# Shaping a nanobody interface, step by step

The target is a transcriptional regulator from Pseudomonadota, possibly a single domain of it.

Target sequence: MKKTAAPADSGKPIEPILPRVGLSKWAQIAPFIPMCRESWRKLGLAGKAPQPIRMSRTHSCYSNAEVHWWLQHPLGYAMAPHEGQEAA

Starting nanobody, numbered sequentially along the chain: QVQLVETGGGSVQAGDSLTLSCAASERTDDAIAMGWYRQVPGKEREPVAALNFILPRTNYADSVEGRFTISRDNAKNTMYLRMSSLKPEDTAVYYCAALLLSGDHPLAVYWGQGTQVTVSS

Backbone model:
């Protein structure tokens, strides 16, 4: 059984854990992504990272499974043909 | 911009070892991932090995696992592929590749020009 990481005692936020299923907003994935949001968005438009799933006109999320795939194999994700994302 | 140059290819006999090098023309401190691909004429490039710099780990194709080792020397901006127990099926052009965060260019996979590895039976 996996646990949420213990709170940091140094005044930093609790270390985030990205769920393996379901959806997350940018704020939830951002701690794992080594770039700013605009770079991530551009990488996604180029097919080299997961694109957001549009939930409404103003509300978008990312597939946790897709983000985990990218995190596990960024180069492999970038080279693979990928069907798991929808532009909303 | 970043240029990748492969060296170390050549002709060897089955069972021999070779080490390939991939030198980057600039620092790759912000690399997301780097790796090796290979291509046999008439076929698509296939993955061989990769370094993931986000979740520090390595990935290998099933066909090379246990025989090939990928590594990186950050001080030299150089990635290596140590290939042992080479088989004729490993004959291909080997390319290094990098997914970088850098700069003024579109985020993309950068490729070297390739180095030929030929393994005779």
């Amino acid at each position: 059984m996996k646990k949420t990481a213990a709170p940091a005692d140094s005044g930093k936020p609790i270390e985030p854990i990205l769920p393996r299923v379901g959806l997350s907003k940018w704020a939830q994935i951002a701690p794992f992504i080594p770039m700013c949001r605009e770079s991530w968005r551009k990488l996604g438009l180029a097919g080299k990272a997961p694109q957001p799933i549009r939930m409404s006109r103003t509300h978008s999320c990312y597939s946790n499974a897709e983000v985990h795939w990218w995190l596990q194999h960024p180069l492999g994700y970038a080279m693979a043909p990928h069907e798991g994302q929808e532009a909303a | 911009q970043v240029q990748l140059v492969e060296t170390g290819g050549g002709s060897v006999q089955a069972g021999d070892s070779l080490t390939l090098s991939c030198a980057a023309s600039e620092r790759t401190d912000d690399a997301i991932a780097m790796g090796w691909y290979r291509q046999v004429p008439g076929k698509e490039r296939e993955p061989v090995a990769a370094l993931n710099f986000i979740l520090p780990r390595t990935n290998y194709a099933d066909s090379v696992e246990g025989r090939f080792t990928i590594s990186r020397d950050n001080a030299k901006n150089t990635m290596y592929l140590r290939m042992s127990s080479l088989k004729p099926e490993d004959t291909a052009v080997y390319y290094c590749a990098a997914l970088l965060l850098s700069g003024d260019h579109p985020l993309a996979v950068y490729w070297g020009q390739g180095t030929q590895v030929t393994v005779s039976s």

All structures here were computed, and the binding outcomes are predictions drawn from those models, not measurements.

## 1. R57->K

The first step was R57->K in the binder's CDR2, where arginine hydrogen-bonded to target Q72. Here is what the substitution did: it left predicted affinity about the same. Lysine made the same bond, so either long, basic side chain apparently served. The starting design remained the baseline.

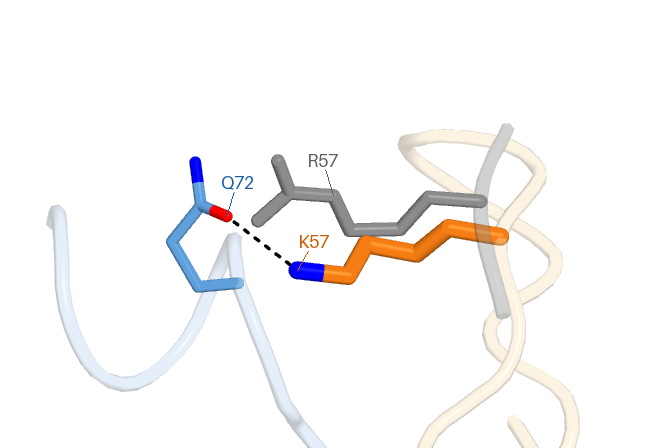
R57->K beside target Q72, with the old side chain in gray, the new one in orange and target residues in blue. These views use one predicted model apiece and draw its polar contacts as dashes; the text goes by what most predictions agree on, which may be fewer bonds.

## 2. I32->L and P56->R

Binder I32, in CDR1, lay against target W70 and P74, while P56, in CDR2, had no lasting contact. Compared with the baseline, I32->L with P56->R was predicted to enhance affinity, and both were carried forward.

L32 touched target M35 and W70, and R56 stayed free. Binder I54 gained target P74 and binder L99 gained target A78, while binder N59 left target H73. Better nonpolar packing may explain the gain, though neither substitution was tested alone.

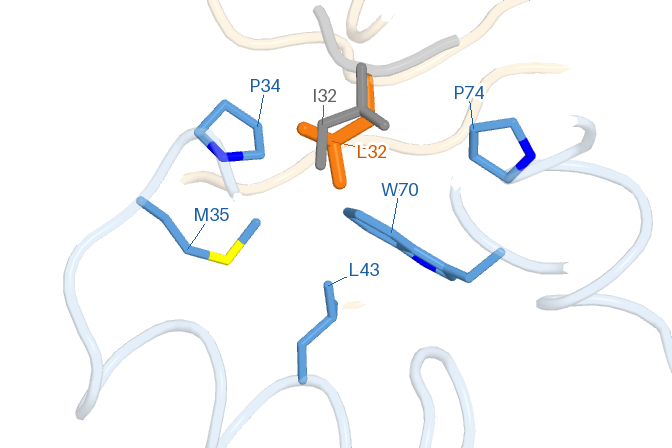
I32->L with target P34, M35, L43, W70 and P74.

## 3. T58->I and L107->P

Binder T58, in CDR2, made no consistent contact, and L107, in CDR3, rested on target K42 and L43. What T58->I and L107->P did, basically, was boost predicted binding, so both joined the baseline.

P107 met target S39 and L43, while I58 stayed off the target. Binder framework residue Y37 gained a hydrogen bond to the backbone of target G76, and binder L99 lost target A78. Proline may have steadied CDR3 against these helical residues, but its share cannot be separated from that of I58.

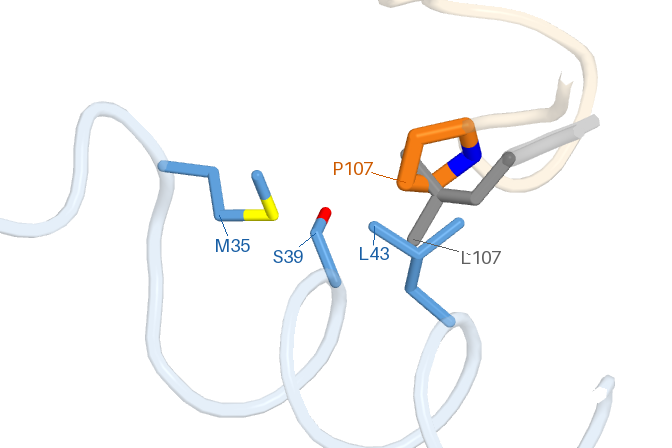
L107->P with target M35, S39 and L43, the old binder overlaid on the new pose.

## 4. L99->F

L99->F enlarged a binder CDR3 residue that touched target P74. Here is the modelled result: affinity was roughly unchanged, and the baseline stood.

The binder shifted, and the ring reached target L43, K48, P74, L75 and A78. The rearrangement may have offset the broader packing. Touching more residues need not improve a design.

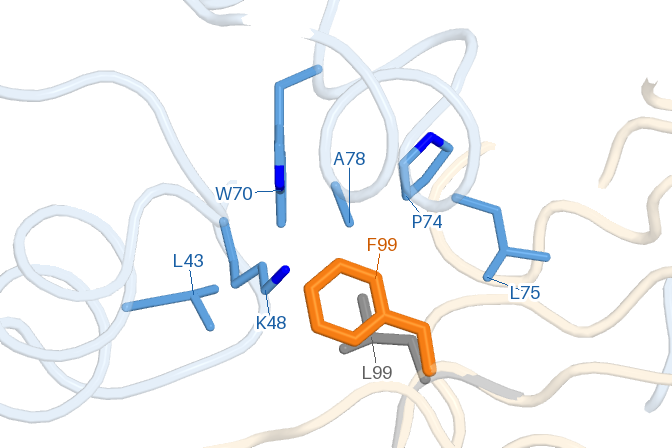
L99->F with target L43, K48, W70, P74, L75 and A78, the old binder overlaid on the new pose.

## 5. R57->S

By now binder R57 had no persistent contact with the target. R57->S, compared with the baseline, was predicted to preserve affinity, and it was not adopted. Serine made no contact either, suggesting that this position contributed little.

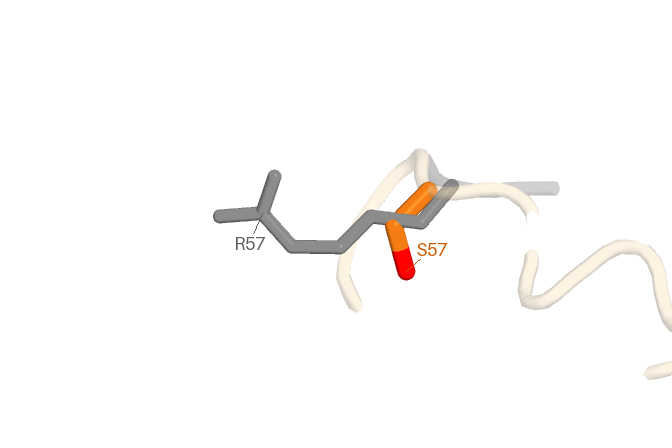
R57->S, with no target residue near enough to be drawn.

## 6. N52->S and L55->A

In the binder's CDR2, N52 hydrogen-bonded to the backbone of target L71 and Q72 and touched target P74, while L55 covered target L71 and Q72. What N52->S and L55->A did was reduce predicted binding, so neither was kept.

S52 retained the bond to target L71 and the P74 contact, and A55 reached only target Q72. Binder N59 gained a bond to the Q72 backbone, but binder Y37 lost its bond to target G76. The shorter side chains probably gripped this helix less well, though either could have been responsible.

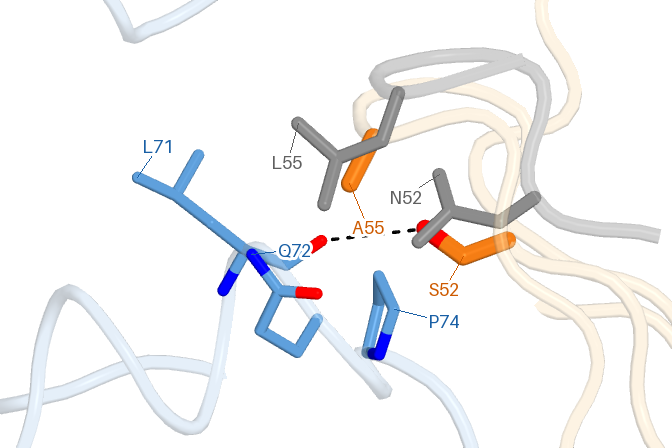
N52->S and L55->A with target L71, Q72 and P74.

## 7. M34->Y and N52->T

Binder M34, in CDR1, only grazed target L75, whereas N52 held the backbone of target L71 and Q72. Here is what M34->Y and N52->T did: they lowered predicted affinity sharply, and the baseline stayed.

Y34 still only grazed target L75. T52 touched target P74 but made neither backbone bond, and the bond from binder Y37 to target G76 also vanished. Losing asparagine's amide is a plausible cause, although the bulky tyrosine may also have disturbed the binder.

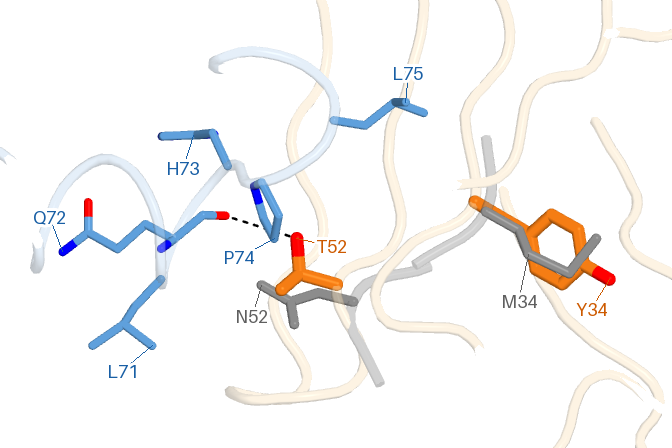
N52->T and M34->Y with target L71, Q72, H73, P74 and L75.

## 8. N52->L and V109->D

N52->L replaced the binder's link to the backbone of target L71 and Q72, and V109->D replaced a CDR3 residue touching target K48. Compared with the baseline, the pair was predicted to reduce affinity greatly and was dropped.

The model could not place the binder reliably, so no new contacts could be read. Leucine's side chain cannot form hydrogen bonds, which may have mattered, but the aspartate could have contributed too.

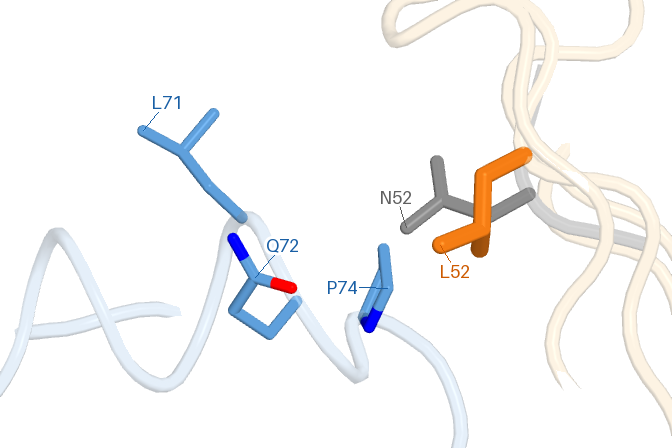
N52->L with target L71, Q72 and P74.

## 9. P106->D

Binder P106, in CDR3, leaned on target K42. What P106->D did, basically, was leave predicted binding as it was, so proline stayed.

Aspartate kept the contact and added a salt bridge to that lysine. Such pairs often bring little net gain, since both charges give up favorable interactions with water.

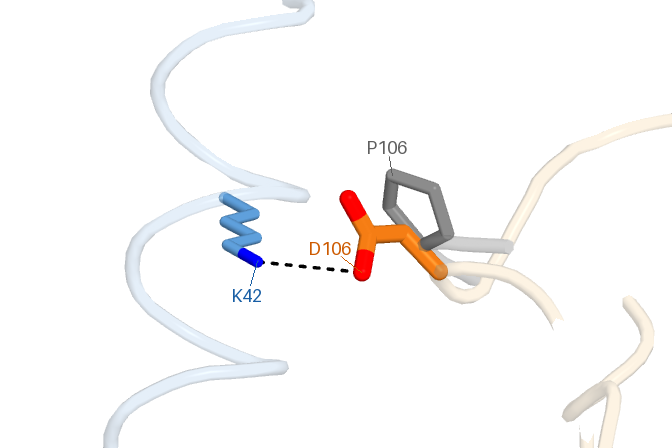
P106->D beside target K42.

## 10. L55->F and N59->H

In the binder's CDR2, L55 sat against target L71 and Q72, and N59 just brushed target Q72. Here is the prediction for L55->F with N59->H: affinity fell, and the baseline was retained.

F55 touched the same residues as leucine. H59 bonded to the backbone of target Q72 and touched target H73, but binder Y37 lost its bond to target G76. A local gain may have been outweighed by poorer seating elsewhere.

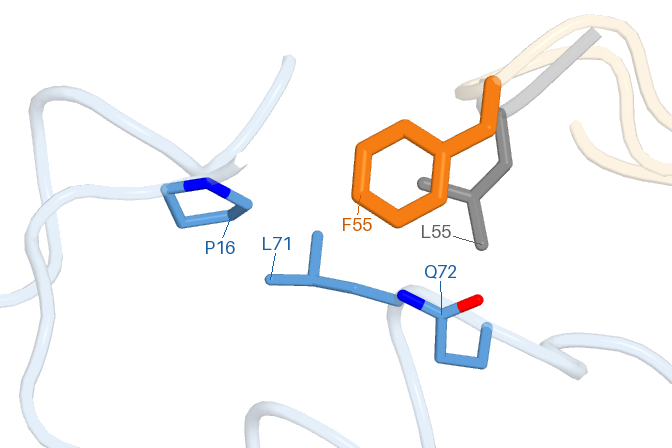
L55->F with target P16, L71 and Q72.

## 11. A33->L and P107->T

Binder A33, in CDR1, touched target P74, and P107, in CDR3, touched target S39 and L43. Relative to the baseline, A33->L with P107->T was predicted to weaken affinity severely. Neither was kept.

L33 reached target P74 and L75, while T107 touched target L43 and bonded through its backbone to target K48. The binder moved, bringing its L55 and R56 against target I14 and pulling its N52 off target P74. Extra bulk at 33 or lost rigidity at 107 could have displaced it.

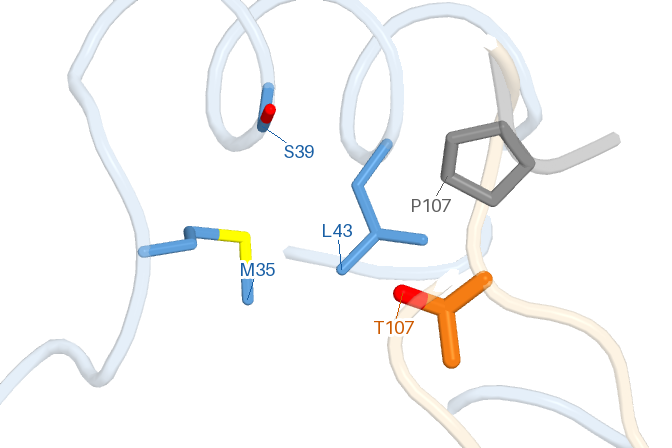
P107->T with target M35, S39 and L43.

## 12. L55->F

This step tested L55->F alone, replacing the binder leucine that covered target L71 and Q72. What it did was reduce predicted binding, and leucine stayed.

The ring kept both partners, but other contacts rearranged, and binder Y37 again lost its bond to target G76. Phenylalanine was therefore sufficient for a decline like that in step 10, perhaps because its flat ring fitted this helix less well.

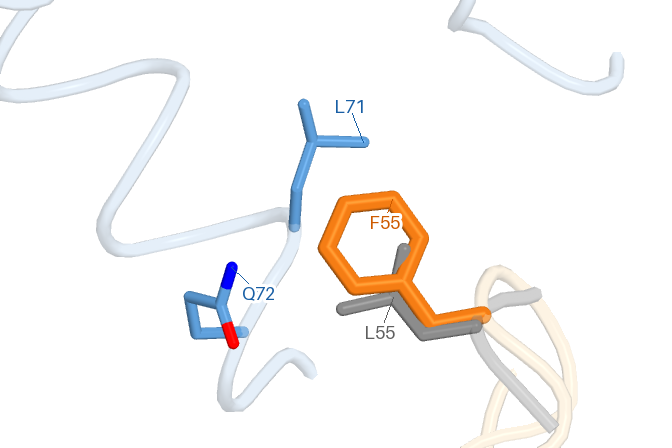
L55->F with target L71 and Q72.

## 13. V109->E

V109->E placed an acidic side chain in the binder's CDR3, where valine touched target K48. Here is what it did: it raised predicted affinity, and the design became the baseline.

The binder settled differently, with E109 lying along target L75 and hydrogen-bonding to the backbone of target G76. Binder Y37 switched its bond to the L75 backbone. Binder P106 gained target L43 and P107 gained target M35, while binder A33 and N52 left target P74. Glutamate probably suited this target loop because its methylenes could pack while its carboxylate reached the backbone.

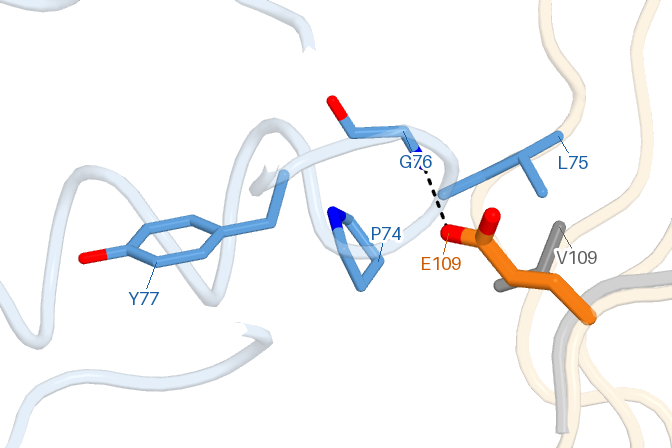
V109->E with target P74, L75, G76 and Y77, the old binder overlaid on the new pose.

## 14. I54->R and L101->E

Binder I54, in CDR2, nestled among target P34, W70 and P74, while L101, in CDR3, skimmed target P34. Compared with the baseline, I54->R with L101->E was predicted to reduce affinity steeply and was discarded.

R54 kept target P34 and bonded to the backbone of target I33, and E101 bonded to target S39. The binder shifted, however, and its N52 lost both backbone bonds. Charges near this nonpolar patch probably disrupted the fit, though their separate effects were untested.

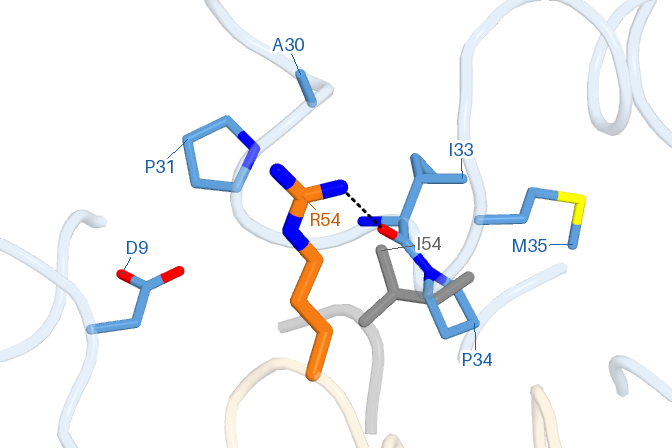
I54->R with target P31, I33, P34 and M35, the old binder overlaid on the new pose.

## 15. L55->R

L55->R returned to the binder leucine resting on target L71 and Q72. What it did, basically, was reduce predicted binding, leaving the baseline in place.

Arginine kept target L71 and hydrogen-bonded to target H68, but no longer covered target Q72. Together with the alanine and phenylalanine variants, this suggested that the site preferred leucine's size and nonpolar shape.

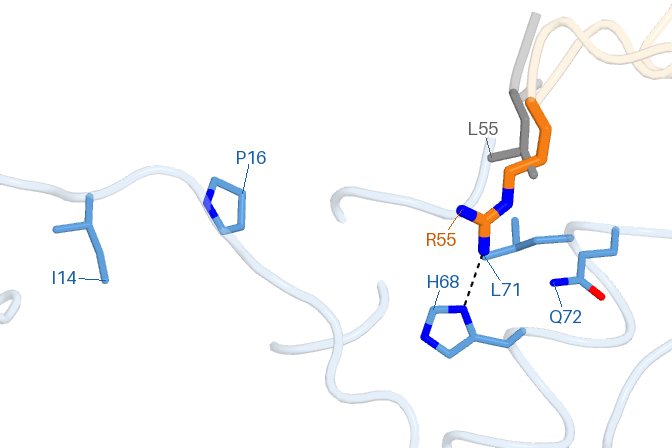
L55->R with target I14, P16, H68, L71 and Q72.

## 16. N59->L

Binder N59, in CDR2, had only marginal contact with target Q72. Here is what N59->L did: it kept predicted affinity about level, and the baseline was unchanged.

Leucine touched target K3, binder R56 met target S10, and binder L99 gained target L75. The contacts near the target's N-terminus were probably too peripheral to matter.

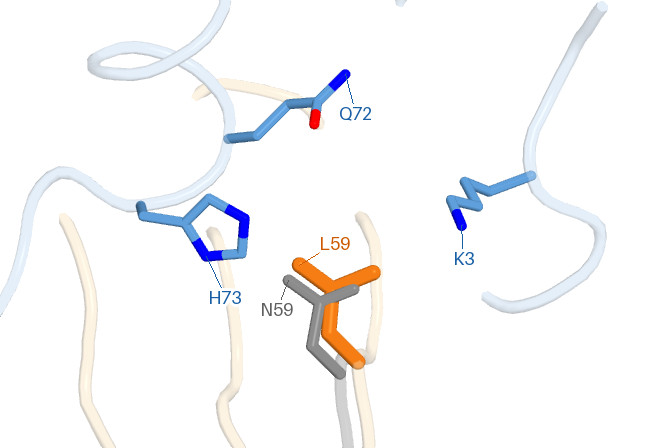
N59->L with target K3, Q72 and H73.

## 17. R57->T and E109->V

Binder R57 had no regular partner, whereas E109 touched target L75 and bonded to the backbone of target G76. Compared with the baseline, R57->T with E109->V was predicted to lower affinity, and neither was kept.

T57 stayed free, and V109 touched target K48 and L75 without the bond. The binder shifted and its Y37 lost the bond to target L75. Since position 57 had tolerated other substitutions, and step 13 had isolated glutamate's benefit, the reversal at 109 was the likelier cause.

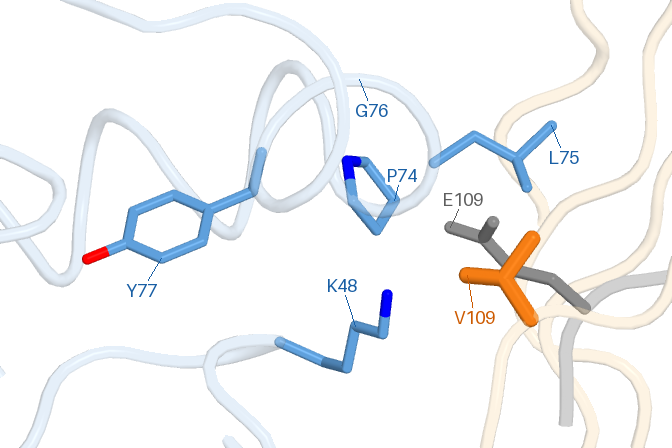
E109->V with target K48, P74, L75, G76 and Y77, the old binder overlaid on the new pose.

## What this target wants from a binder

The best design came from step 13 and carried I32->L, P56->R, T58->I, L107->P and V109->E. It was predicted to bind far better than the start, with a confidently modelled interface.

Final sequence: QVQLVETGGGSVQAGDSLTLSCAASERTDDALAMGWYRQVPGKEREPVAALNFILRRINYADSVEGRFTISRDNAKNTMYLRMSSLKPEDTAVYYCAALLLSGDHPPAEYWGQGTQVTVSS

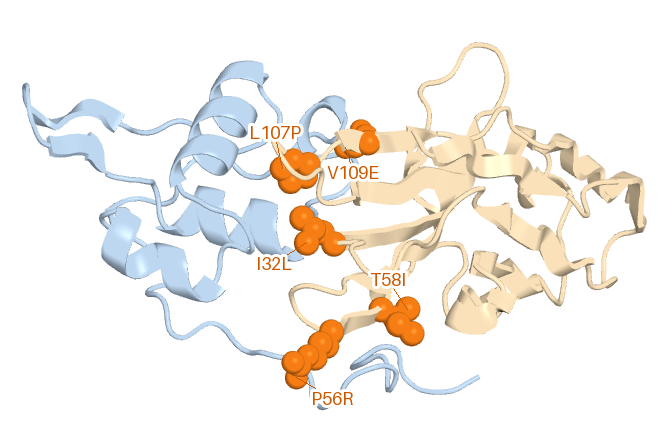
The final complex, with the target in pale blue, the binder in pale orange and the side chains changed from the start as orange spheres.

The predictions favored nonpolar packing secured by hydrogen bonds to the target's backbone. In CDR2, that meant asparagine at 52 for the backbone of target L71 and Q72, leucine at 55 against those same residues, and isoleucine at 54 among target P34, W70 and P74. In CDR1, leucine at 32 also met target P34.

In CDR3, the models favored glutamate at 109, which joined binder Y37 in holding the target's L75 and G76 backbone. Binder P106 and P107 covered target M35, S39, K42 and L43, binder L99 touched target P74, and the binder's framework R45 and W111 met target M79.

Binder positions 57, 59, 99 and 106 tolerated the single substitutions tried, without predicted gain. The predictions argued against aromatic or basic residues at 55 and against returning to valine at 109. With less certainty, because the substitutions came in pairs, they also disfavored replacing N52, shrinking L55, putting charges at 54 and 101, and enlarging A33 while removing P107.